Editing a nanobody against a bacterial translation elongation factor-like protein

Target sequence: MMETKIGVIDDFFAKINVVAIKLEGDISVGDTIHIKGHTTDITLAVDSMQVEHQSVQSAKKGDSIGIKINERARKDDIVYKVT

Starting nanobody (VHH) sequence: QVQLVESGGGLVQAGGSLRLSCAASGSTSRIRFVGWYRQAPGKQRELVAAITNIGFTTYGDFVKGRFTISRGNAKNTVYLQMNSLSVEDTAVYYCAANVRLTSRSTEDYWGQGTQVTVSS

A model of the two together, with the target as the first chain:
């Protein structure tokens, strides 16, 4: 199992269960991601994601994306893609 | 401080549509997200939809694609387009803004609510 850093958490909107990620690599719906930080260790499949309020199937380096998440993440946590 | 005023509620036939508006005023630059919530008599208040300051949206499971949250061009007004309404959608609808106070704290500001009544 290999993990590649693809971004960092910009914000976590706990009351509405949304995480904002600034991308440093590519991601697609169906990918598995691992969010890691001092208090964070979450693995999830990307079932959907948004760029600028539009649902998209893929996003690239430089995009900011939103993903619904049921567990707490924190600003600056690292996002890895699991391959 | 942030003040919120809801409008657009009213009486509508089942299957019909309504568009709710939430106008924000005051210190709006620190709003992190605006949410629509609803509360029917005898029920707990529940999230209907929310839109973040960077445009991410989410919906309660019961919405099932019938409602759309959006933000106006000036970004101080948030809309909830409600289609295919049924009697179960009858409730008071509130908008709320989550506002950043400090680097570690936020506060919710609530509107007074607007009644939506769906008749069969």
């Amino acid at each position: 199992m290999m993990e590649t850093k693809i971004g960092v958490i910009d914000d976590f909107f706990a009351k509405i269960n949304v995480v904002a990620i600034k991308l440093e690599g590519d991601i697609s719906v169906g990918d598995t991601i691992h969010i890691k930080g001092h208090t964070t260790d979450i693995t999830l499949a990307v079932d959907s994601m948004q760029v600028e309020h539009q649902s998209v199937q893929s996003a690239k380096k430089g995009d900011s994306i939103g993903i619904k998440i049921n567990e707490r993440a924190r600003k600056d946590d690292i996002v890895y893609k699991v391959t | 401080q942030v003040q919120l005023v809801e409008s657009g509620g009213g009486l509508v036939q089942a299957g019909g549509s309504l568009r709710l508006s939430c106008a924000a005023s005051g210190s709006t630059s620190r709003i992190r997200f605006v949410g629509w919530y609803r509360q029917a008599p005898g029920k707990q208040r529940e999230l209907v939809a929310a839109i973040t300051n960077i445009g991410f949206t989410t919906y309660g499971d019961f919405v099932k694609g019938r409602f759309t949250i959006s933000r106006g061009n000036a970004k101080n007004t948030v809309y909830l387009q409600m289609n295919s309404l049924s009697v179960e959608d009858t409730a008071v609808y509130y908008c709320a803004a989550n506002v950043r106070l400090t680097s570690r704290s936020t506060e919710d500001y609530w509107g007074q609510g607007t009644q939506v009544t769906v008749s069969s």

The target is a translation elongation factor-like protein from bacteria. At the site, its strands present a mostly nonpolar surface formed by F13, V18, A20, I65 and G66, along with the charged D11 and K68. Its loops add K15, I16, Q50, E52 and H53. The binder meets this surface mainly through CDR1 and CDR2.

All structures here are computer models, and all outcomes are predicted from them rather than measured. Residues are numbered sequentially along each chain, not by an antibody scheme. Each trial edits the incumbent, the best design so far, and is compared with it.

Problem: Binder T106, in CDR3, only grazes target K15. What does T106->S do?

Solution: The design ranks about the same, so the edit is not kept. Serine makes no lasting target contact, while elsewhere binder F56 meets target K68 and binder R100 forms a salt bridge with target D11. The missing methyl group probably contributed little.

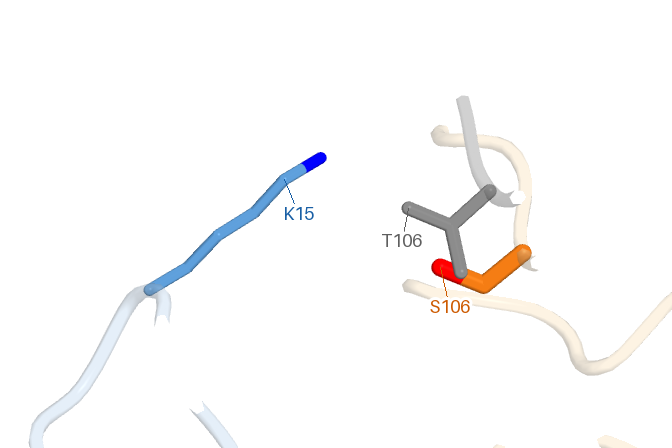
T106->S beside target K15, with the old side chain in gray, the new one in orange and the target residue in blue. Throughout, dashed lines are the polar contacts of just the one model drawn; only those that persist from model to model count as bonds in the text.

Problem: Binder F33, in CDR1, rests against target F13, K15 and I16. How does F33->Y fare?

Solution: Predicted binding is essentially unchanged, and the incumbent stays. Tyrosine keeps target F13 and I16 but loses K15. Binder F56 again reaches target K68, and binder R100 pairs with target D11. The added hydroxyl seems to be tolerated without being useful.

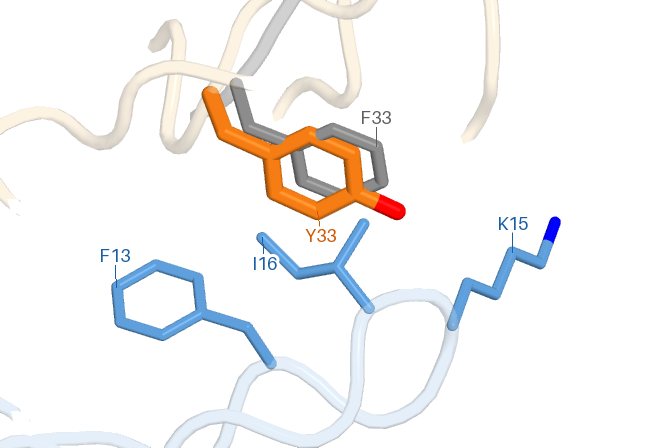
F33->Y with target F13, K15 and I16.

Problem: Binder Y59, in CDR2, lies at the fringe of target K68. What follows from Y59->F?

Solution: It ranks level with the incumbent and is set aside. Phenylalanine has the same marginal contact, which suggests that the hydroxyl does little at the interface.

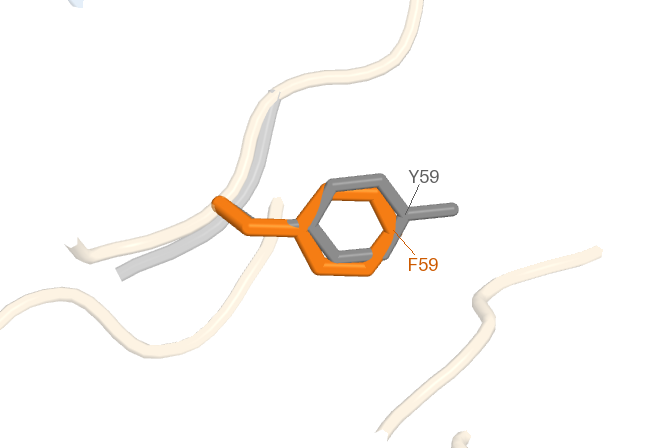
Y59->F, with no target residue near enough to be drawn.

Problem: Binder T57, in CDR2, hydrogen bonds to target Q50 through both its backbone and its side chain. What happens with T57->I?

Solution: The ranking hardly moves, and threonine stays. Isoleucine retains the backbone bond, loses the side-chain bond and leans on target H53. The new packing may offset the lost polar contact.

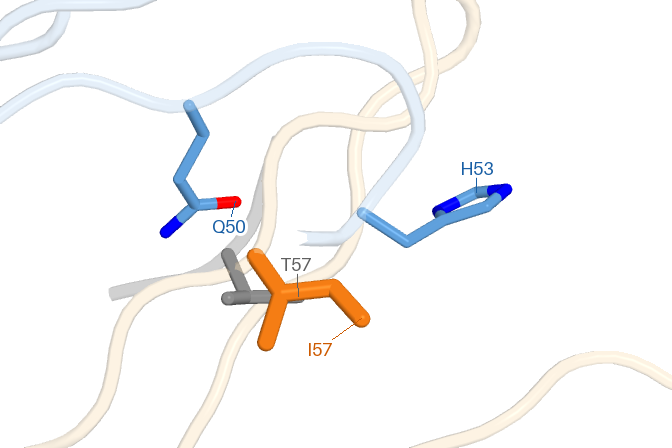
T57->I with target Q50 and H53.

Problem: In CDR2, binder T52 touches target F13, and binder G55 shares a backbone-to-backbone hydrogen bond with target H53. How does T52->I/G55->H compare?

Solution: The pair ranks about the same and is not carried forward. Binder I52 covers target F13, I16 and V18. Binder H55 keeps the original bond, and the backbones of binder I54 and H55 form new ones to target H53. However, binder F56 loses target V18 and Q50, so gains and losses may cancel.

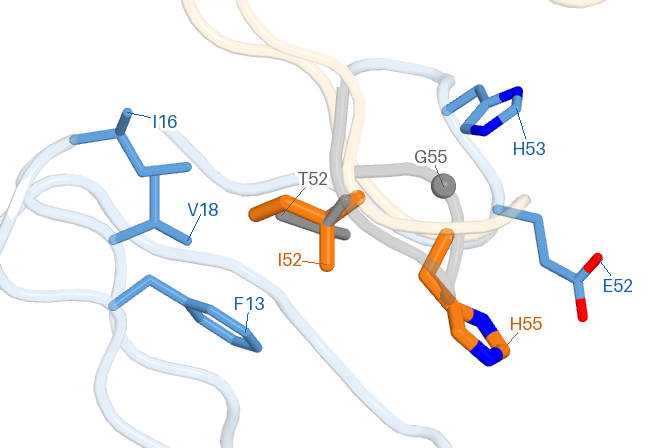
T52->I/G55->H with target F13, I16, V18, E52 and H53.

Problem: The ring of binder F33 spans target F13, K15 and I16. What is the effect of F33->V?

Solution: There is no appreciable change in predicted binding, and F33 remains. Valine reaches only target F13, and binder A50 loses its contact with target I16. A smaller nonpolar group apparently suffices, though the contacts do not explain why these losses cost so little.

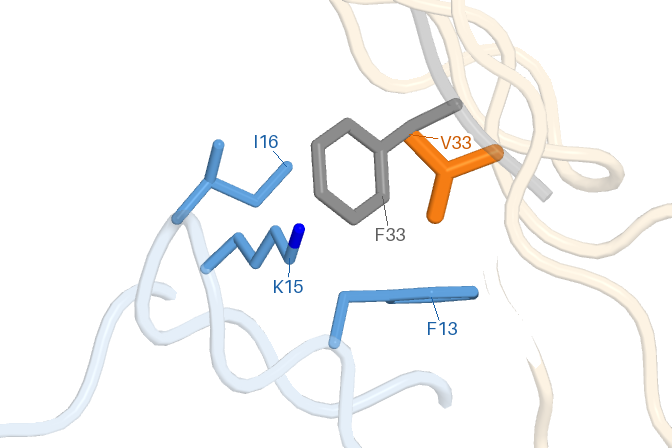
F33->V with target F13, K15 and I16.

Problem: Binder S105, in CDR3, has no consistent contact with the target. What does S105->T do?

Solution: The design ties with the incumbent, which stays. Threonine does not engage the target either, so its extra methyl group presumably has nothing to act on.

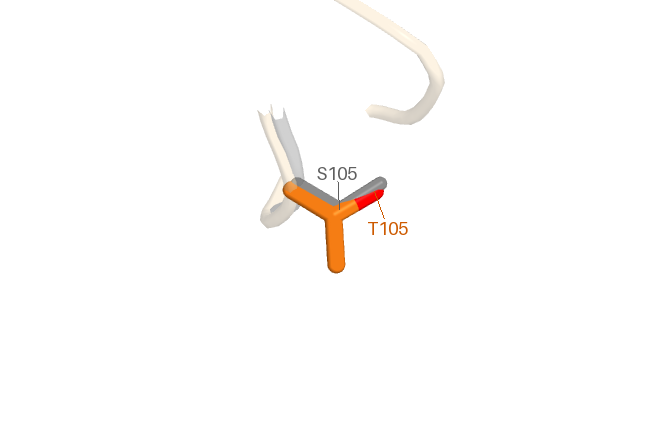
S105->T, with no target residue close enough to appear.

Problem: Binder F56, in CDR2, lies across target V18, A20, Q50, I65 and G66. Where does F56->V rank?

Solution: It ranks about level and is not adopted. Valine holds on to target V18 and G66 and gives up the rest. Covering that part of the patch may be enough in this design.

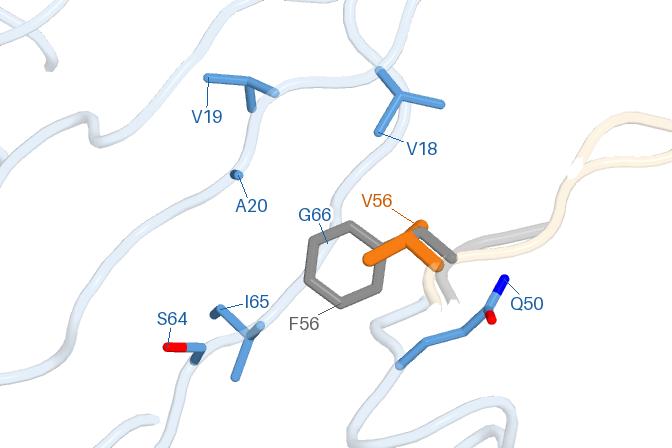
F56->V with target residues including V18, A20, Q50, I65 and G66.

Problem: Binder F33 still sits against target F13, K15 and I16. What comes of F33->R?

Solution: The edit is predicted to impair binding severely and is dropped. The modelled complex has no reliable arrangement, so new contacts cannot be read from it. Since tyrosine and valine are tolerated, the likely trouble is a positive charge placed against nonpolar side chains and near target K15.

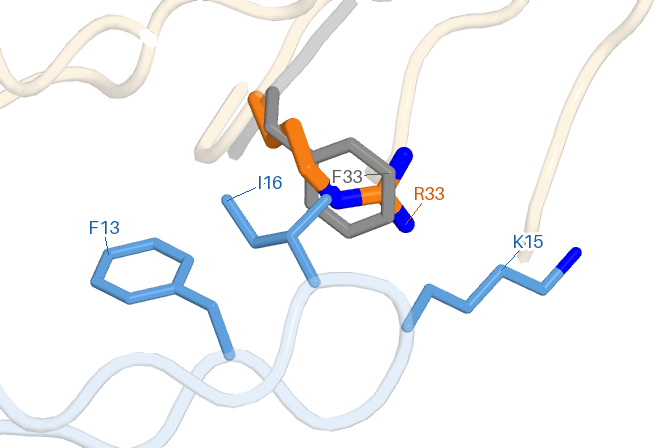
F33->R with target F13, K15 and I16.

Problem: Binder F56 covers target V18, A20, Q50, I65 and G66. How does F56->Y fare?

Solution: Predicted binding stays much the same, and so the incumbent holds. Tyrosine contacts target V18, Q50 and G66. Binder T57 loses its side-chain bond to target Q50, while binder R100 gains a salt bridge to target D11. The patch seems to accept another uncharged ring without rewarding the hydroxyl.

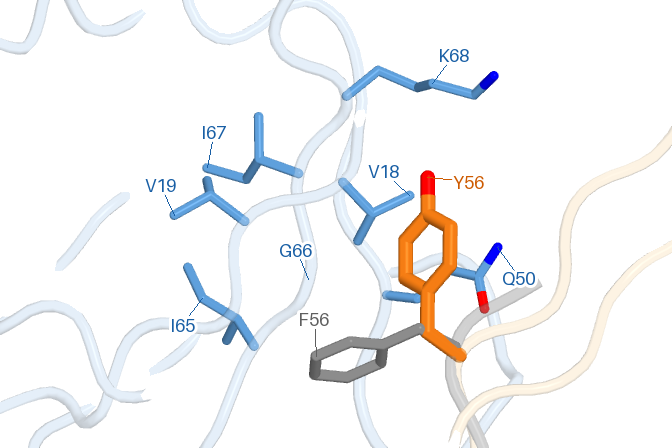
F56->Y with target residues including V18, Q50, I65 and G66.

Problem: Binder F56 occupies that same patch, and binder D108, in CDR3, forms a salt bridge with target K15. What happens with F56->W/D108->N?

Solution: The design ranks worse, and neither edit is kept. Tryptophan touches target I16, V18, Q50, G66 and K68, while asparagine has no stable partner. The binder shifts, so that its F33 and A50 leave target I16 and its T57 loses the backbone bond to target Q50, although its R100 pairs with target D11. The larger ring may force this shift, but its effect cannot be separated from that of D108->N.

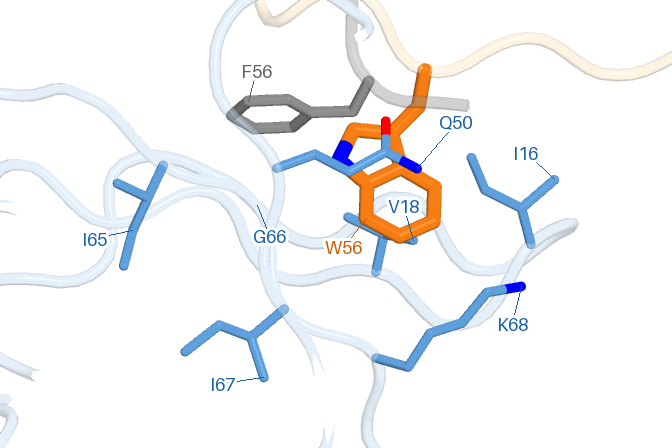
F56->W with target residues including I16, V18, Q50, G66 and K68.

Problem: Binder D108 pairs its negative charge with target K15. What does D108->T do on its own?

Solution: The ranking is about unchanged, and aspartate stays. Threonine only brushes target K15, so the salt bridge appears dispensable. This points toward tryptophan as the cause of the previous result, without proving it, because asparagine is not tested alone.

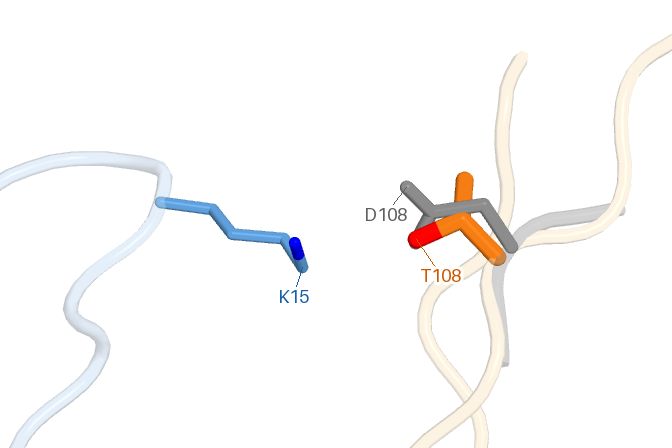
D108->T beside target K15.

Problem: The backbone and side chain of binder T57 both hydrogen bond to target Q50. How does T57->H compare?

Solution: It is predicted to improve binding, and the design becomes the incumbent. Histidine preserves both kinds of bond and also presses against target Q50. The backbone of binder G55 makes a new hydrogen bond to target H53. Isoleucine traded a hydrogen bond for packing, whereas a polar ring can supply both, which may explain the difference.

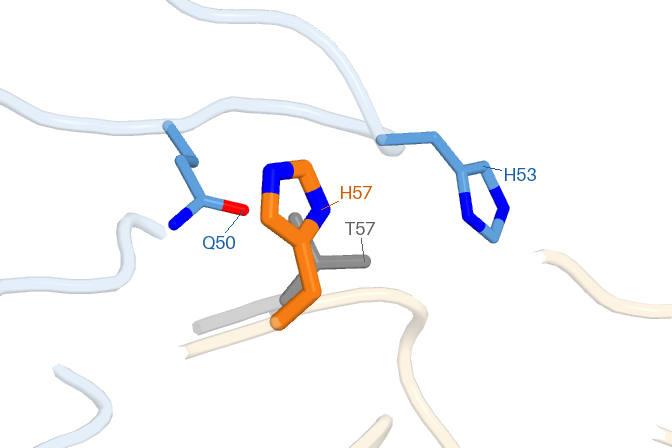
T57->H with target Q50 and H53.

Problem: Binder R32, in CDR1, forms a salt bridge with target D11, hydrogen bonds to the backbone of target F12 and lies against target F13. The backbone of binder G55 bonds to target H53. What follows from R32->K/G55->D?

Solution: The pair ranks better, and both edits join H57 in the incumbent. Lysine reproduces the contacts of arginine. Aspartate rests against target H53 in place of the hydrogen bond, and binder Y59 loses a backbone bond to target K68. These contacts do not explain the gain, and neither edit can be credited alone.

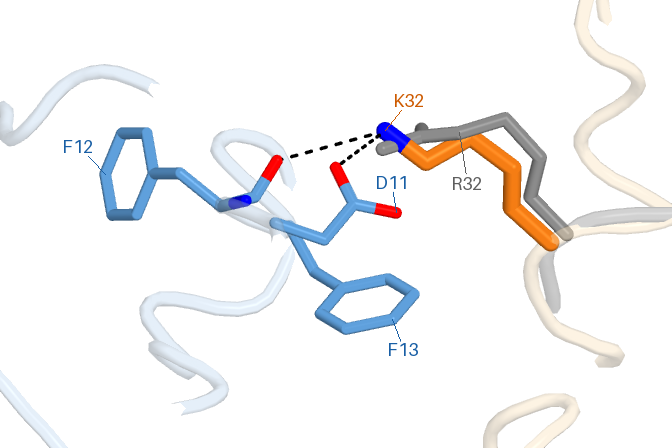
R32->K with target D11, F12 and F13.

Problem: In the new incumbent, binder F56 still contacts target V18, A20, Q50, I65 and G66. What is the effect of F56->R?

Solution: The design ranks far worse, so phenylalanine stays. No dependable binding geometry emerges. Valine and tyrosine were tolerated here, which suggests that the cost lies in burying a long, charged side chain on a mostly nonpolar patch near target K68.

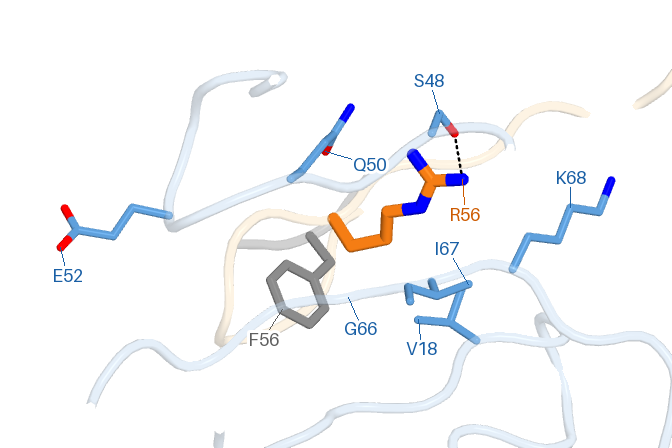
F56->R with target residues including V18, Q50, E52, G66 and K68.

Problem: Binder I54, in CDR2, makes only glancing contact with target A20 and E52. Where does I54->L rank?

Solution: It ranks far better and is carried forward. Leucine settles against target F13. The old and new side chains are the same size, but leucine branches farther from the backbone, which probably lets its nonpolar tip reach the aromatic ring.

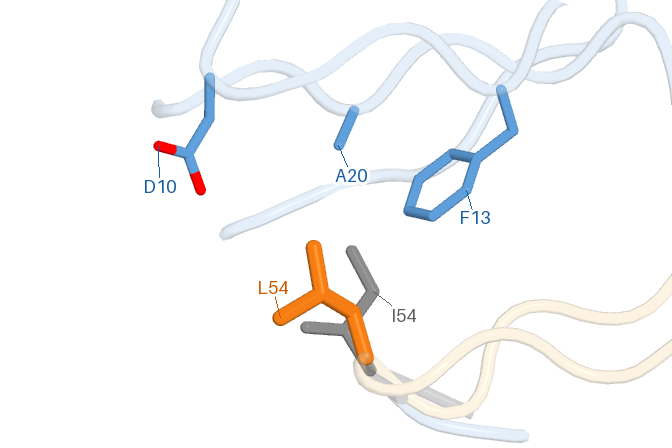
I54->L with target D10, F13 and A20.

Problem: Binder N53, in CDR2, just skims target F13. What comes of N53->I?

Solution: The edit is predicted to impair binding, and the incumbent stands. Isoleucine finds no lasting target contact, and binder K32 loses its hydrogen bond to the backbone of target F12. Asparagine may help to position the neighboring loops despite having little direct contact itself.

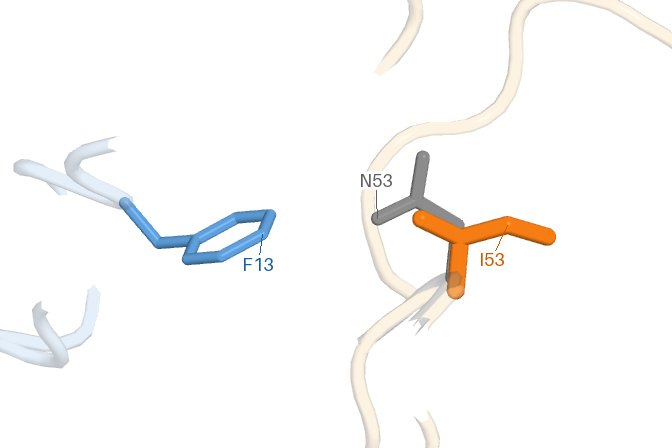
N53->I beside target F13.

The best design overall carries R32->K/I54->L/G55->D/T57->H. It ranks far better than the starting nanobody, and its interface is predicted with confidence.

Final sequence: QVQLVESGGGLVQAGGSLRLSCAASGSTSRIKFVGWYRQAPGKQRELVAAITNLDFHTYGDFVKGRFTISRGNAKNTVYLQMNSLSVEDTAVYYCAANVRLTSRSTEDYWGQGTQVTVSS

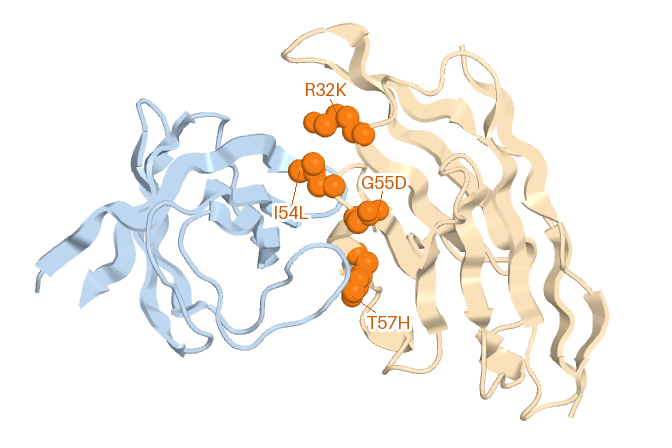
The whole final complex, with the target in pale blue, the binder in pale orange and the side chains that differ from the start as orange spheres.

The predictions favor a binder that covers the target's nonpolar surface with CDR1 and CDR2 and makes polar contacts around it. Leucine at binder position 54, against target F13, gives the clearest gain. Positions 33 and 56 call for uncharged, largely nonpolar side chains, with phenylalanine, tyrosine and valine all acceptable. In the final model, binder F33 lies on target K15 and I16, and binder F56 covers the patch around target V18 and G66. Binder L47, A50 and T58 also contact target I16, though no trial tests them.

Among the polar positions, the predictions favor histidine at binder position 57, which in the final model both packs and hydrogen bonds with target Q50 and H53. They also favor binder K32, facing target D11, in combination with binder D55, which ends up against target E52. The single edits at binder positions 59, 105, 106 and 108 make little difference. The changes to avoid are arginine at 33 or 56, isoleucine in place of N53, and tryptophan at 56 combined with asparagine at 108.